Interviewer: How does a nanobody grip a helix that mixes charged and greasy side chains, flanked by loops rich in glycine and proline? That is the problem posed by this UspA domain-containing protein from Streptomycetaceae.

The target sequence: MRVVVGVSGSPGSLAALHRAVAEARRAAERGGAAQVLALHAWEPPGGEFGYRRSPFPPLLSAVREEAERRLREAVAETGADRAGVPVTALTVRAAPATALLTAADRPDDLLVLGPAGTWWHRGLRASVPAHCVRRSRCPVLVVPRPELALLLDGLTRRAVDAELRDLVARG

The starting nanobody: QVQLQESGGGLVQAGGSLRLSCAASGSLSRLSVVGWYRQAPGKQRELVAVITSVKTEYADSVKGRFTISRDNAKNTVYLQMDSLRPEDTAVYYCNAENLFSDDEEYWGQGTQVTVSS

Here is the predicted structure of the unmutated complex.
């Protein structure tokens, strides 16, 4: 079993990485082979179309190496590399959804994603989780927003409910 | 939100030197890929030099003559241009990007460099 997860460095993507490791460990405890593939998708500065107007291969190598360094730091910061299951960190020059779907191409893979909005790509806020869910040939697990964000949403709802309660009491 | 402002352009004789500066209004430390681009009249914008946390790279046409460097304490990236030639005449633009967030790519307004023979 391969657990494929996208890593962007955002809190949501780091939560997804933690969950991916947990899923791989559970699968390994059940006696199956399990591993995590931690992917970071990147494109050249200015986007692929902008790059093709004036190609410069040394830029690609510089950007790839920087992406590899940042991904390695994210894996180390979360402790995923010491979690007791194999973790492979890969950078891929592609759009995020394309990279993830290409990597998670087996029926017994598991694709783990952070929430929408952690997967911006050039020009548009891409719906990477929605795209992956529609096109995936394996199960997809979408990790919810961190607990603090959910708590803050709850406080907002309580404020609205209080306003409605006051209105009804007058009426 | 980061704004980039280039300075240091101007008129210089062939063989002379200029130092361009790209000052950021915010921290450059998370903007991990910084590049200088140039655009001559009637030509497409081209990369001149790039600096990341791990290395620098240069276009072949400027290698050995131009040096890119960064000073994170001053939130500034520099382009030292030596042995200038008339074909270096262009508007020079600074670009900075955070690889882990595609919505953090910034361009400066540009600074004119003119090299006379």
């Amino acid at each position: 079993m391969r657990v494929v997860v996208g890593v962007s460095g955002s809190p949501g993507s780091l939560a997804a990485l933690h969950r991916a490791v947990a899923e791989a460990r559970r699968a390994a405890e059940r006696g199956g082979a399990a591993q995590v593939l931690a992917l970071h998708a990147w494109e050249p500065p200015g986007g692929e179309f902008g790059y093709r107007r004036s190609p410069f291969p040394p830029l690609l190598s510089a950007v790839r190496e920087e992406a590899e360094r940042r991904l390695r730091e994210a894996v180390a910061e979360t402790g995923a590399d010491r979690a007791g299951v194999p973790v492979t960190a890969l950078t891929v020059r592609a759009a995020p959804a394309t990279a993830l779907l290409t990597a998670a191409d087996r029926p017994d893979d598991l694709l783990v994603l952070g929430p929408a909005g952690t997967w911006w790509h050039r020009g548009l806020r891409a719906s990477v989780p929605a795209h992956c869910v529609r096109r995936s040939r394996c199960p997809v697990l979408v990790v919810p927003r961190p607990e603090l964000a959910l708590l803050l949403d709850g406080l907002t709802r309580r404020a609205v409910d209080a306003e409605l309660r006051d209105l009804v009491a007058r009426g | 939100q980061v704004q980039l402002q280039e300075s240091g352009g101007g008129l210089v004789q062939a063989g002379g030197s200029l130092r361009l500066s790209c000052a950021a209004s915010g921290s450059l430390s998370r903007l991990s890929v910084v590049g200088w681009y140039r655009q001559a009249p009637g030509k497409q914008r081209e990369l001149v030099a790039v600096i990341t946390s791990v290395k620098t790279e240069y276009a072949d046409s400027v290698k050995g003559r131009f040096t890119i460097s960064r000073d994170n304490a001053k939130n500034t990236v520099y382009l030292q241009m030596d042995s200038l030639r008339p074909e270096d005449t262009a508007v020079y633009y600074c670009n900075a990007e955070n690889l882990f967030s595609d919505d953090e790519e910034y361009w400066g307004q540009g600074t004119q460099v003119t090299v006379s023979s």

Designer: Every structure and binding outcome here is a model's prediction, not a measurement. Numbering runs sequentially along each chain, not by an antibody scheme. The binder's CDR1 and CDR2 lie along the target helix around E66, while CDR3 reaches the neighboring loops.

Interviewer: Is the variant with binder mutations S32K and N95I predicted to bind more strongly than the start, or more weakly?

Designer: Far more weakly, with no reliable pose. CDR1's S32 rests against target E66, while N95 only grazes target P45. Lysine may crowd the helix, but either mutation could be responsible.

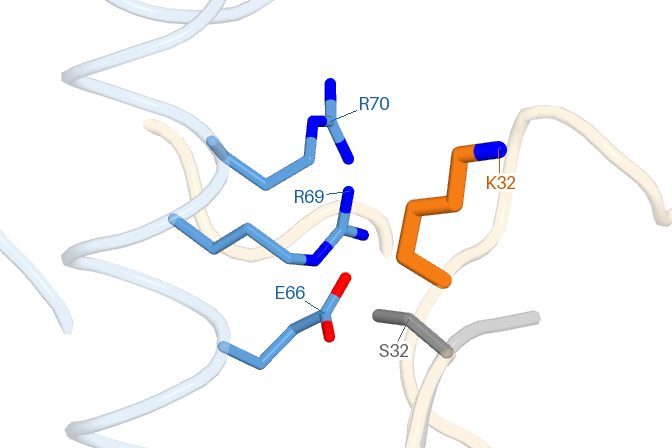
S32K near target E66, R69 and R70, with the old side chain gray, the new one orange and target residues blue. Throughout, dashed lines are the polar contacts of just the one model drawn; the text follows the consensus of the predictions, so the two can differ.

Interviewer: Would D103G leave predicted binding unaffected?

Designer: No, it rises. This CDR3 aspartate hardly reaches target W120, whereas glycine makes a backbone hydrogen bond to target R122, and binder F100 gains contact with target V7. Removing the side chain may let the loop settle. This becomes the running best.

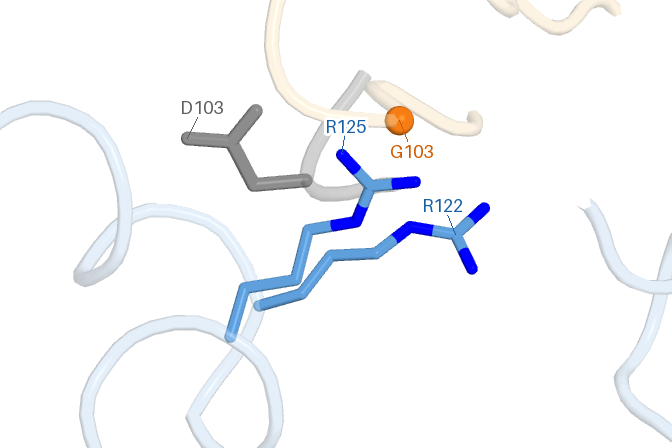
D103G with target R122 and R125, the old binder laid onto the new pose.

Interviewer: With V54L, L99V and E105D, should we expect improvement?

Designer: No, expect a steep decline and no dependable pose. In the running best, V54 skims the target helix, L99 sits against target V63, E66 and A67, and E105 forms a salt bridge with target R122. Their effects cannot be separated here.

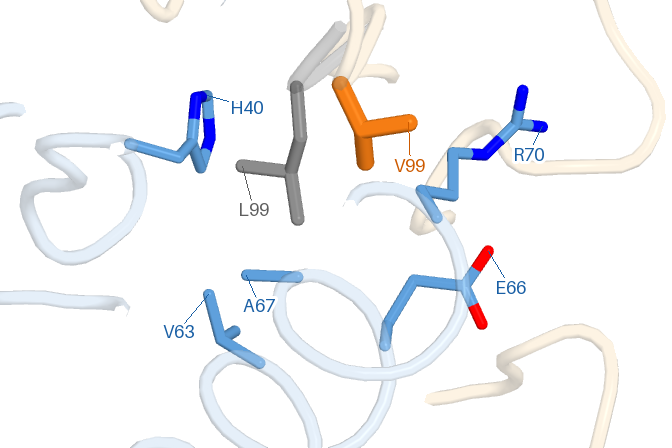
L99V laid onto the earlier pose, with target H40, V63, E66, A67 and R70.

Interviewer: What do S53Y, V54L and E105D do to the modelled complex?

Designer: They weaken it, and the nanobody docks differently. CDR2's S53 hydrogen-bonds to target E66 and R69, but the tyrosine lands on target T98 and L101. Binder L54 brushes target H131, and D105 finds no steady partner.

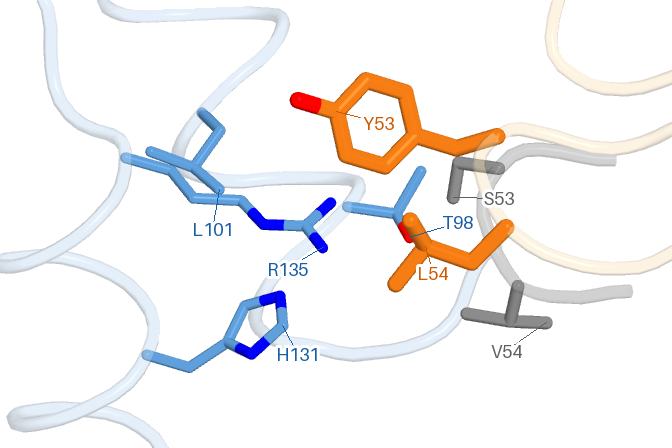
S53Y and V54L with target T98, L101, H131 and R135, the old binder laid onto the new pose.

Interviewer: What is the expected affinity change for E105D alone?

Designer: A decrease. Aspartate keeps the hydrogen bond to target G46's backbone but, one carbon shorter, loses the R122 salt bridge. Binder L99 also loses its backbone bond to target H40, and F100 leaves target V7 and L71. In this version of CDR3, glutamate's reach seems to steady the loop.

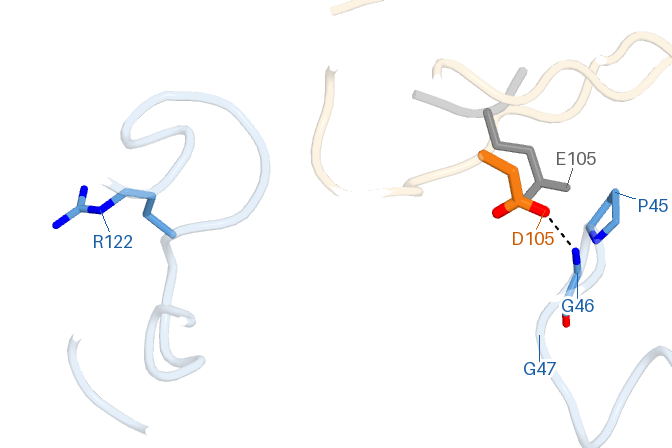
E105D with target P45, G46, G47 and R122.

Interviewer: Does S29E strengthen or weaken the predicted complex?

Designer: Neither. This CDR1 serine only grazes target R70, and glutamate makes no lasting contact despite its complementary charge. The serine stays.

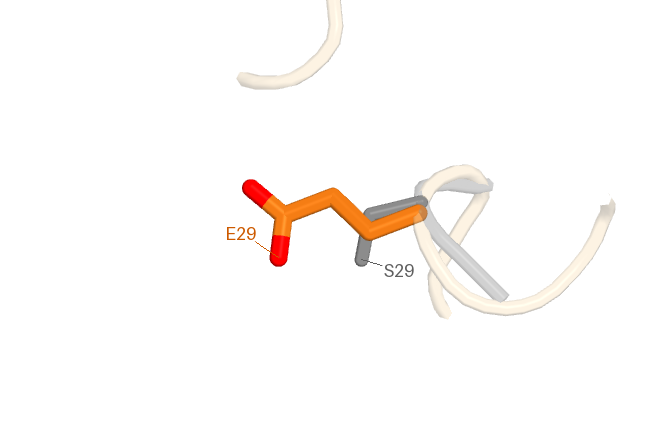
S29E, with no target residue close enough to draw.

Interviewer: Do E57D, S101L and G103D give a stronger or weaker predicted binder?

Designer: A much weaker one, without a credible pose. Binder E57 leans on target P58, S101 bonds backbone to backbone with target S8, and G103 bonds to target R122. Restoring aspartate presumably undoes the earlier gain, though that alone seems insufficient to explain the collapse.

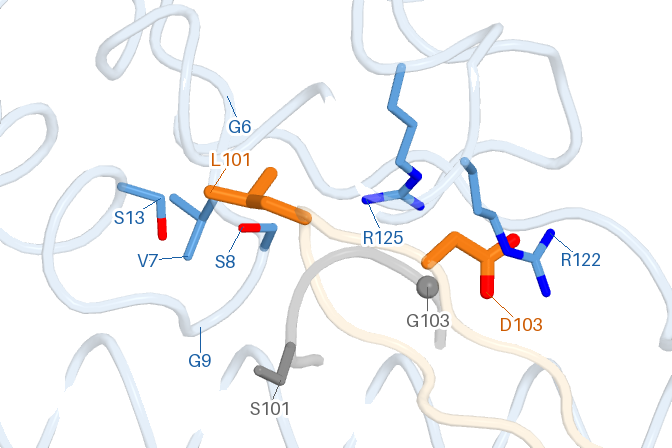
S101L and G103D laid onto the earlier pose, with target G6 to G9, S13, R122 and R125.

Interviewer: Is predicted binding indifferent to E57Y?

Designer: No, it drops sharply, and the pose becomes uncertain. A ring might seem a good partner for target P58, but CDR2 apparently needs glutamate's shape or charge here. That one contact does not explain so large a loss.

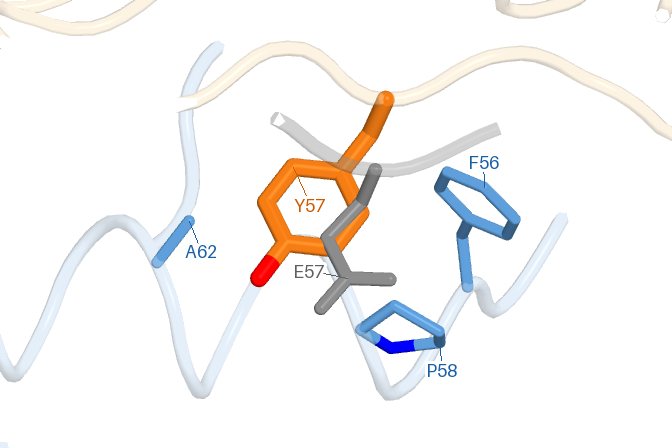
E57Y with target F56, P58 and A62.

Interviewer: Should we expect Y58F to help?

Designer: No, expect no meaningful change. Either ring only brushes target F56, so the hydroxyl appears to matter little. Tyrosine stays.

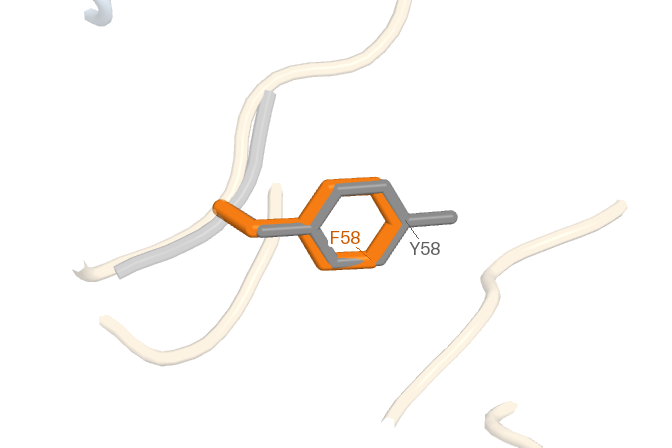
Y58F, with no target residue near enough to show.

Interviewer: What does F100L do to the predicted strength of the complex?

Designer: Nothing notable. The CDR3 phenylalanine nestles among target V7, S8, G9, H40, R70, L71 and A74. Leucine covers less but keeps H40, R70, L71 and a backbone bond to G9, while small contacts appear elsewhere. A large aliphatic side chain seems adequate, though F100 is retained.

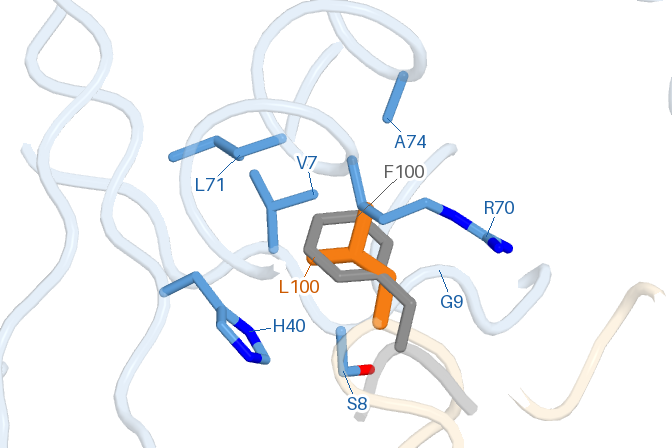
F100L with target V7, S8, G9, H40, R70, L71 and A74.

Interviewer: What affinity change is expected from S32N, N95I and L99Q?

Designer: A decrease, with a shifted pose. Binder N32 keeps target R70 but loses E66, and I95 settles against target P45. Q99 gives up leucine's helix contacts and its backbone bond to target H40. Polar glutamine may suit that greasy patch poorly, but it is not isolated here.

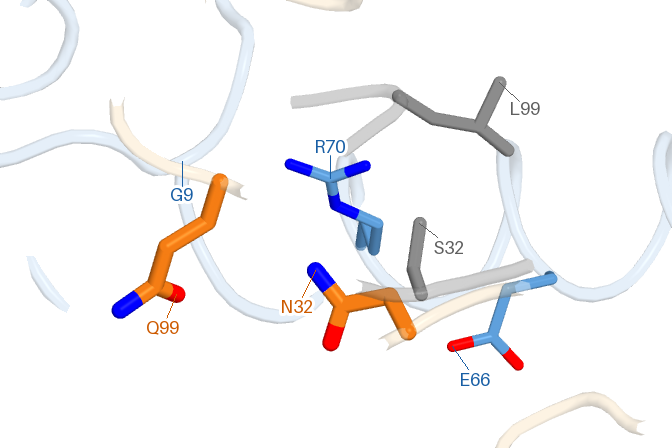
L99Q and S32N with target G9, E66 and R70, the old binder laid onto the new pose.

Interviewer: Do E97F, L99V and E105D strengthen or weaken the modelled complex?

Designer: They strengthen it, and all three enter the running best. Binder F97 trades a salt bridge with target R122 for packing on P45, a natural partner for an aromatic ring. V99 preserves leucine's contacts, and D105 keeps only the bond to target G46. Since E105D hurt alone, its effect evidently depends on its neighbors. Nonpolar packing may replace the salt bridges, but no single mutation can take the credit.

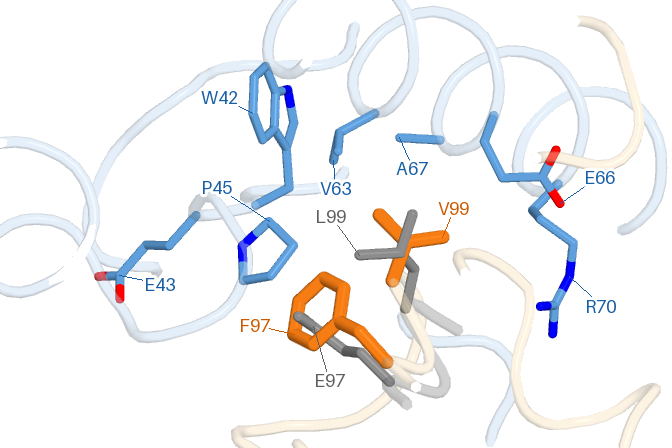
L99V and E97F with target W42, E43, P45, V63, E66, A67 and R70.

Interviewer: Is A59Y predicted to be stronger or weaker than that?

Designer: Neither; it is about equivalent. Tyrosine at this CDR2 position rests on target F56, which alanine scarcely reaches, but the added contact brings no evident benefit. Alanine stays.

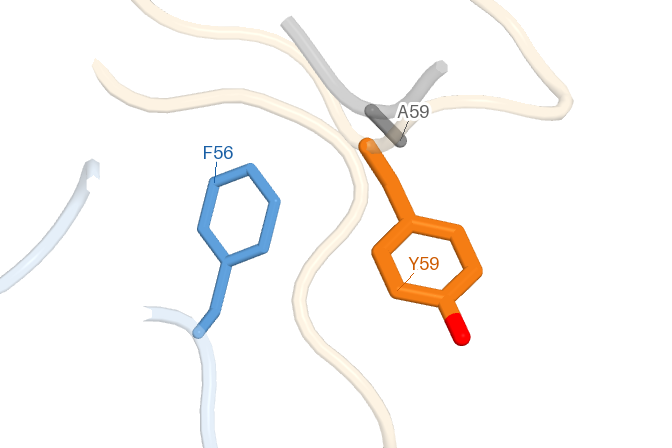
A59Y with target F56.

Interviewer: Would K55D and Y58H leave predicted binding unchanged?

Designer: No, it falls steeply, with no settled pose. Binder K55 hydrogen-bonds to target S61, lies over A62 and forms a salt bridge with E65. Aspartate would face E65 with like charge. That is the likelier cause, since binder Y58 is peripheral, although histidine could contribute.

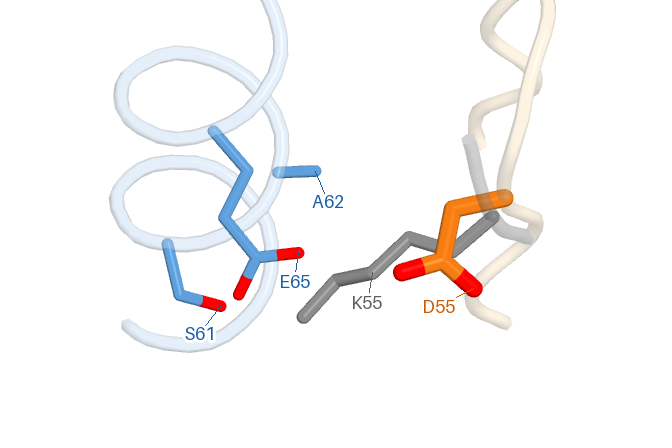
K55D laid onto the earlier pose, with target S61, A62 and E65.

Interviewer: If we introduce S53Y and G103A, should we expect improvement?

Designer: Yes, improvement is expected, and both are carried forward. Binder Y53 keeps the backbone bond to target E66 and replaces serine's side-chain hydrogen bonds with packing on E66 and R69. Its neighbor V54 now meets target E65 and R69. By this stage, position 103 has no steady contact as either glycine or alanine. That points tentatively to the tyrosine, although it accompanied a worse, different pose with other partners.

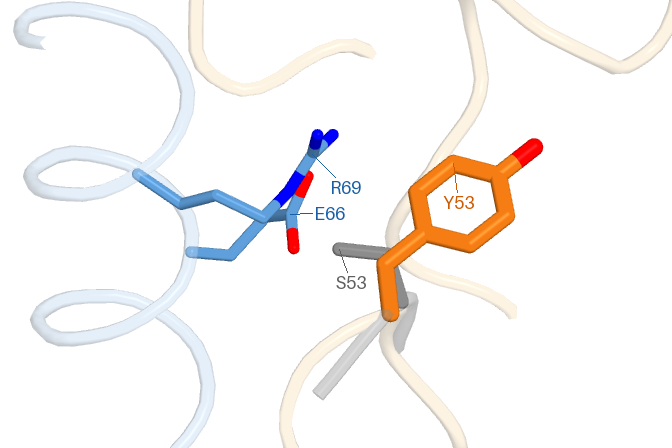
S53Y with target E66 and R69.

Interviewer: What does F100T do to the modelled complex?

Designer: It weakens it greatly. Threonine touches only target S8, abandoning G9, H40, R70 and L71, and binder N98 loses its hydrogen bond to target R70. Given leucine's earlier result, this pocket appears to need nonpolar bulk more than aromaticity.

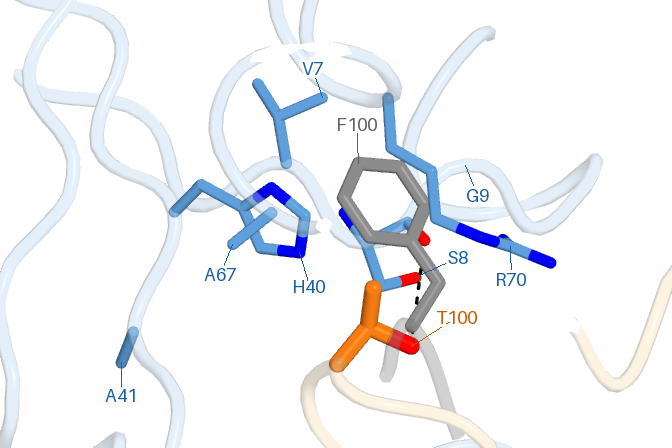
F100T with target V7, S8, G9, H40, A41, A67 and R70.

Interviewer: And the expected affinity change for F97V?

Designer: None to speak of. Valine loses target P44 but keeps P45, so a smaller nonpolar group seems sufficient. Binder N98's bond to target R70 disappears here too, suggesting it is dispensable. F97 stays.

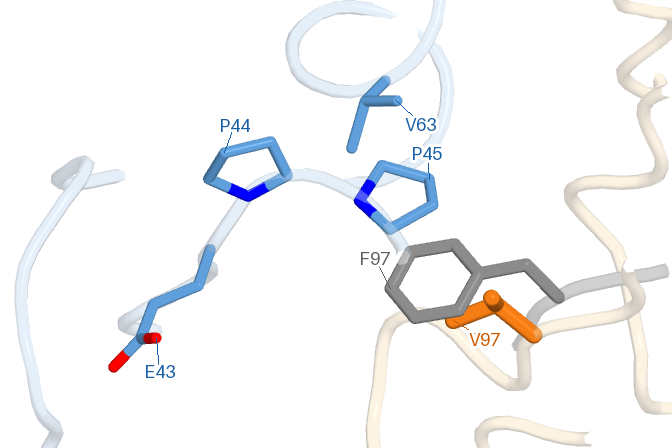
F97V with target E43, P44, P45 and V63.

Interviewer: Does V99Q strengthen or weaken the predicted complex?

Designer: It weakens it. Glutamine touches target H40, W42 and A67, but loses V63, E66 and the backbone bond to H40. An amide is probably a poor substitute for hydrocarbon against this helix face. Valine stays.

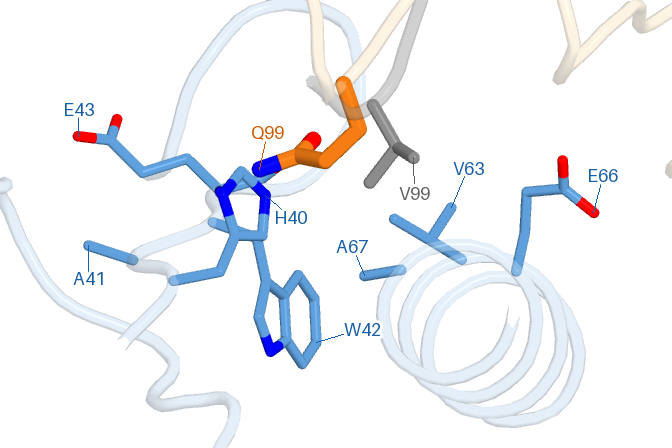
V99Q with target H40, A41, W42, E43, V63, E66 and A67.

Interviewer: Which design comes out best overall?

Designer: The one carrying S53Y, E97F, L99V, D103A and E105D relative to the start. It is predicted to bind far better, with a confidently modelled interface.

Its sequence: QVQLQESGGGLVQAGGSLRLSCAASGSLSRLSVVGWYRQAPGKQRELVAVITYVKTEYADSVKGRFTISRDNAKNTVYLQMDSLRPEDTAVYYCNAFNVFSDAEDYWGQGTQVTVSS

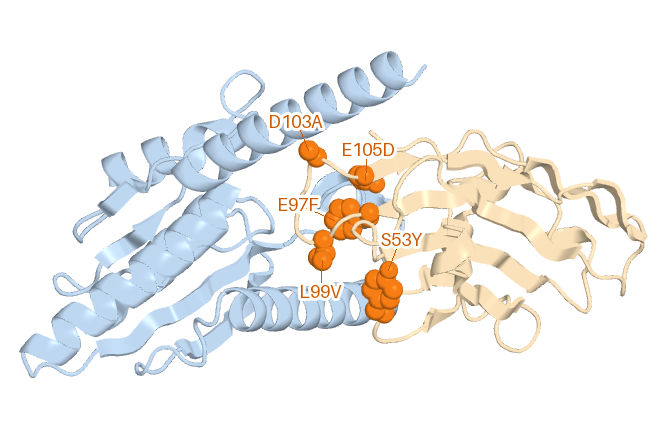
The final complex, target pale blue and binder pale orange, with side chains that differ from the start as orange spheres.

Interviewer: What does this target want from a binder?

Designer: The predictions favor a nonpolar CDR3. Position 100 needs bulk, phenylalanine or leucine, beside target H40, R70 and L71. Position 99 suits valine or leucine against target V63 and A67, with its backbone bonded to H40. Phenylalanine or valine at 97 covers target P45, and in that setting aspartate at 105 can bond to target G46. Position 103 does best small and uncharged.

Along the helix, they favor lysine at binder position 55 facing target E65, glutamate at 57 against target P58 and, in the final context, tyrosine at 53 over target E66 and R69. They disfavor threonine at 100, glutamine at 99, tyrosine at 57 and, less certainly, an acid at 55 or a larger residue at 32. The mutations at peripheral positions 29 and 59, and Y58F, offer no predicted gain.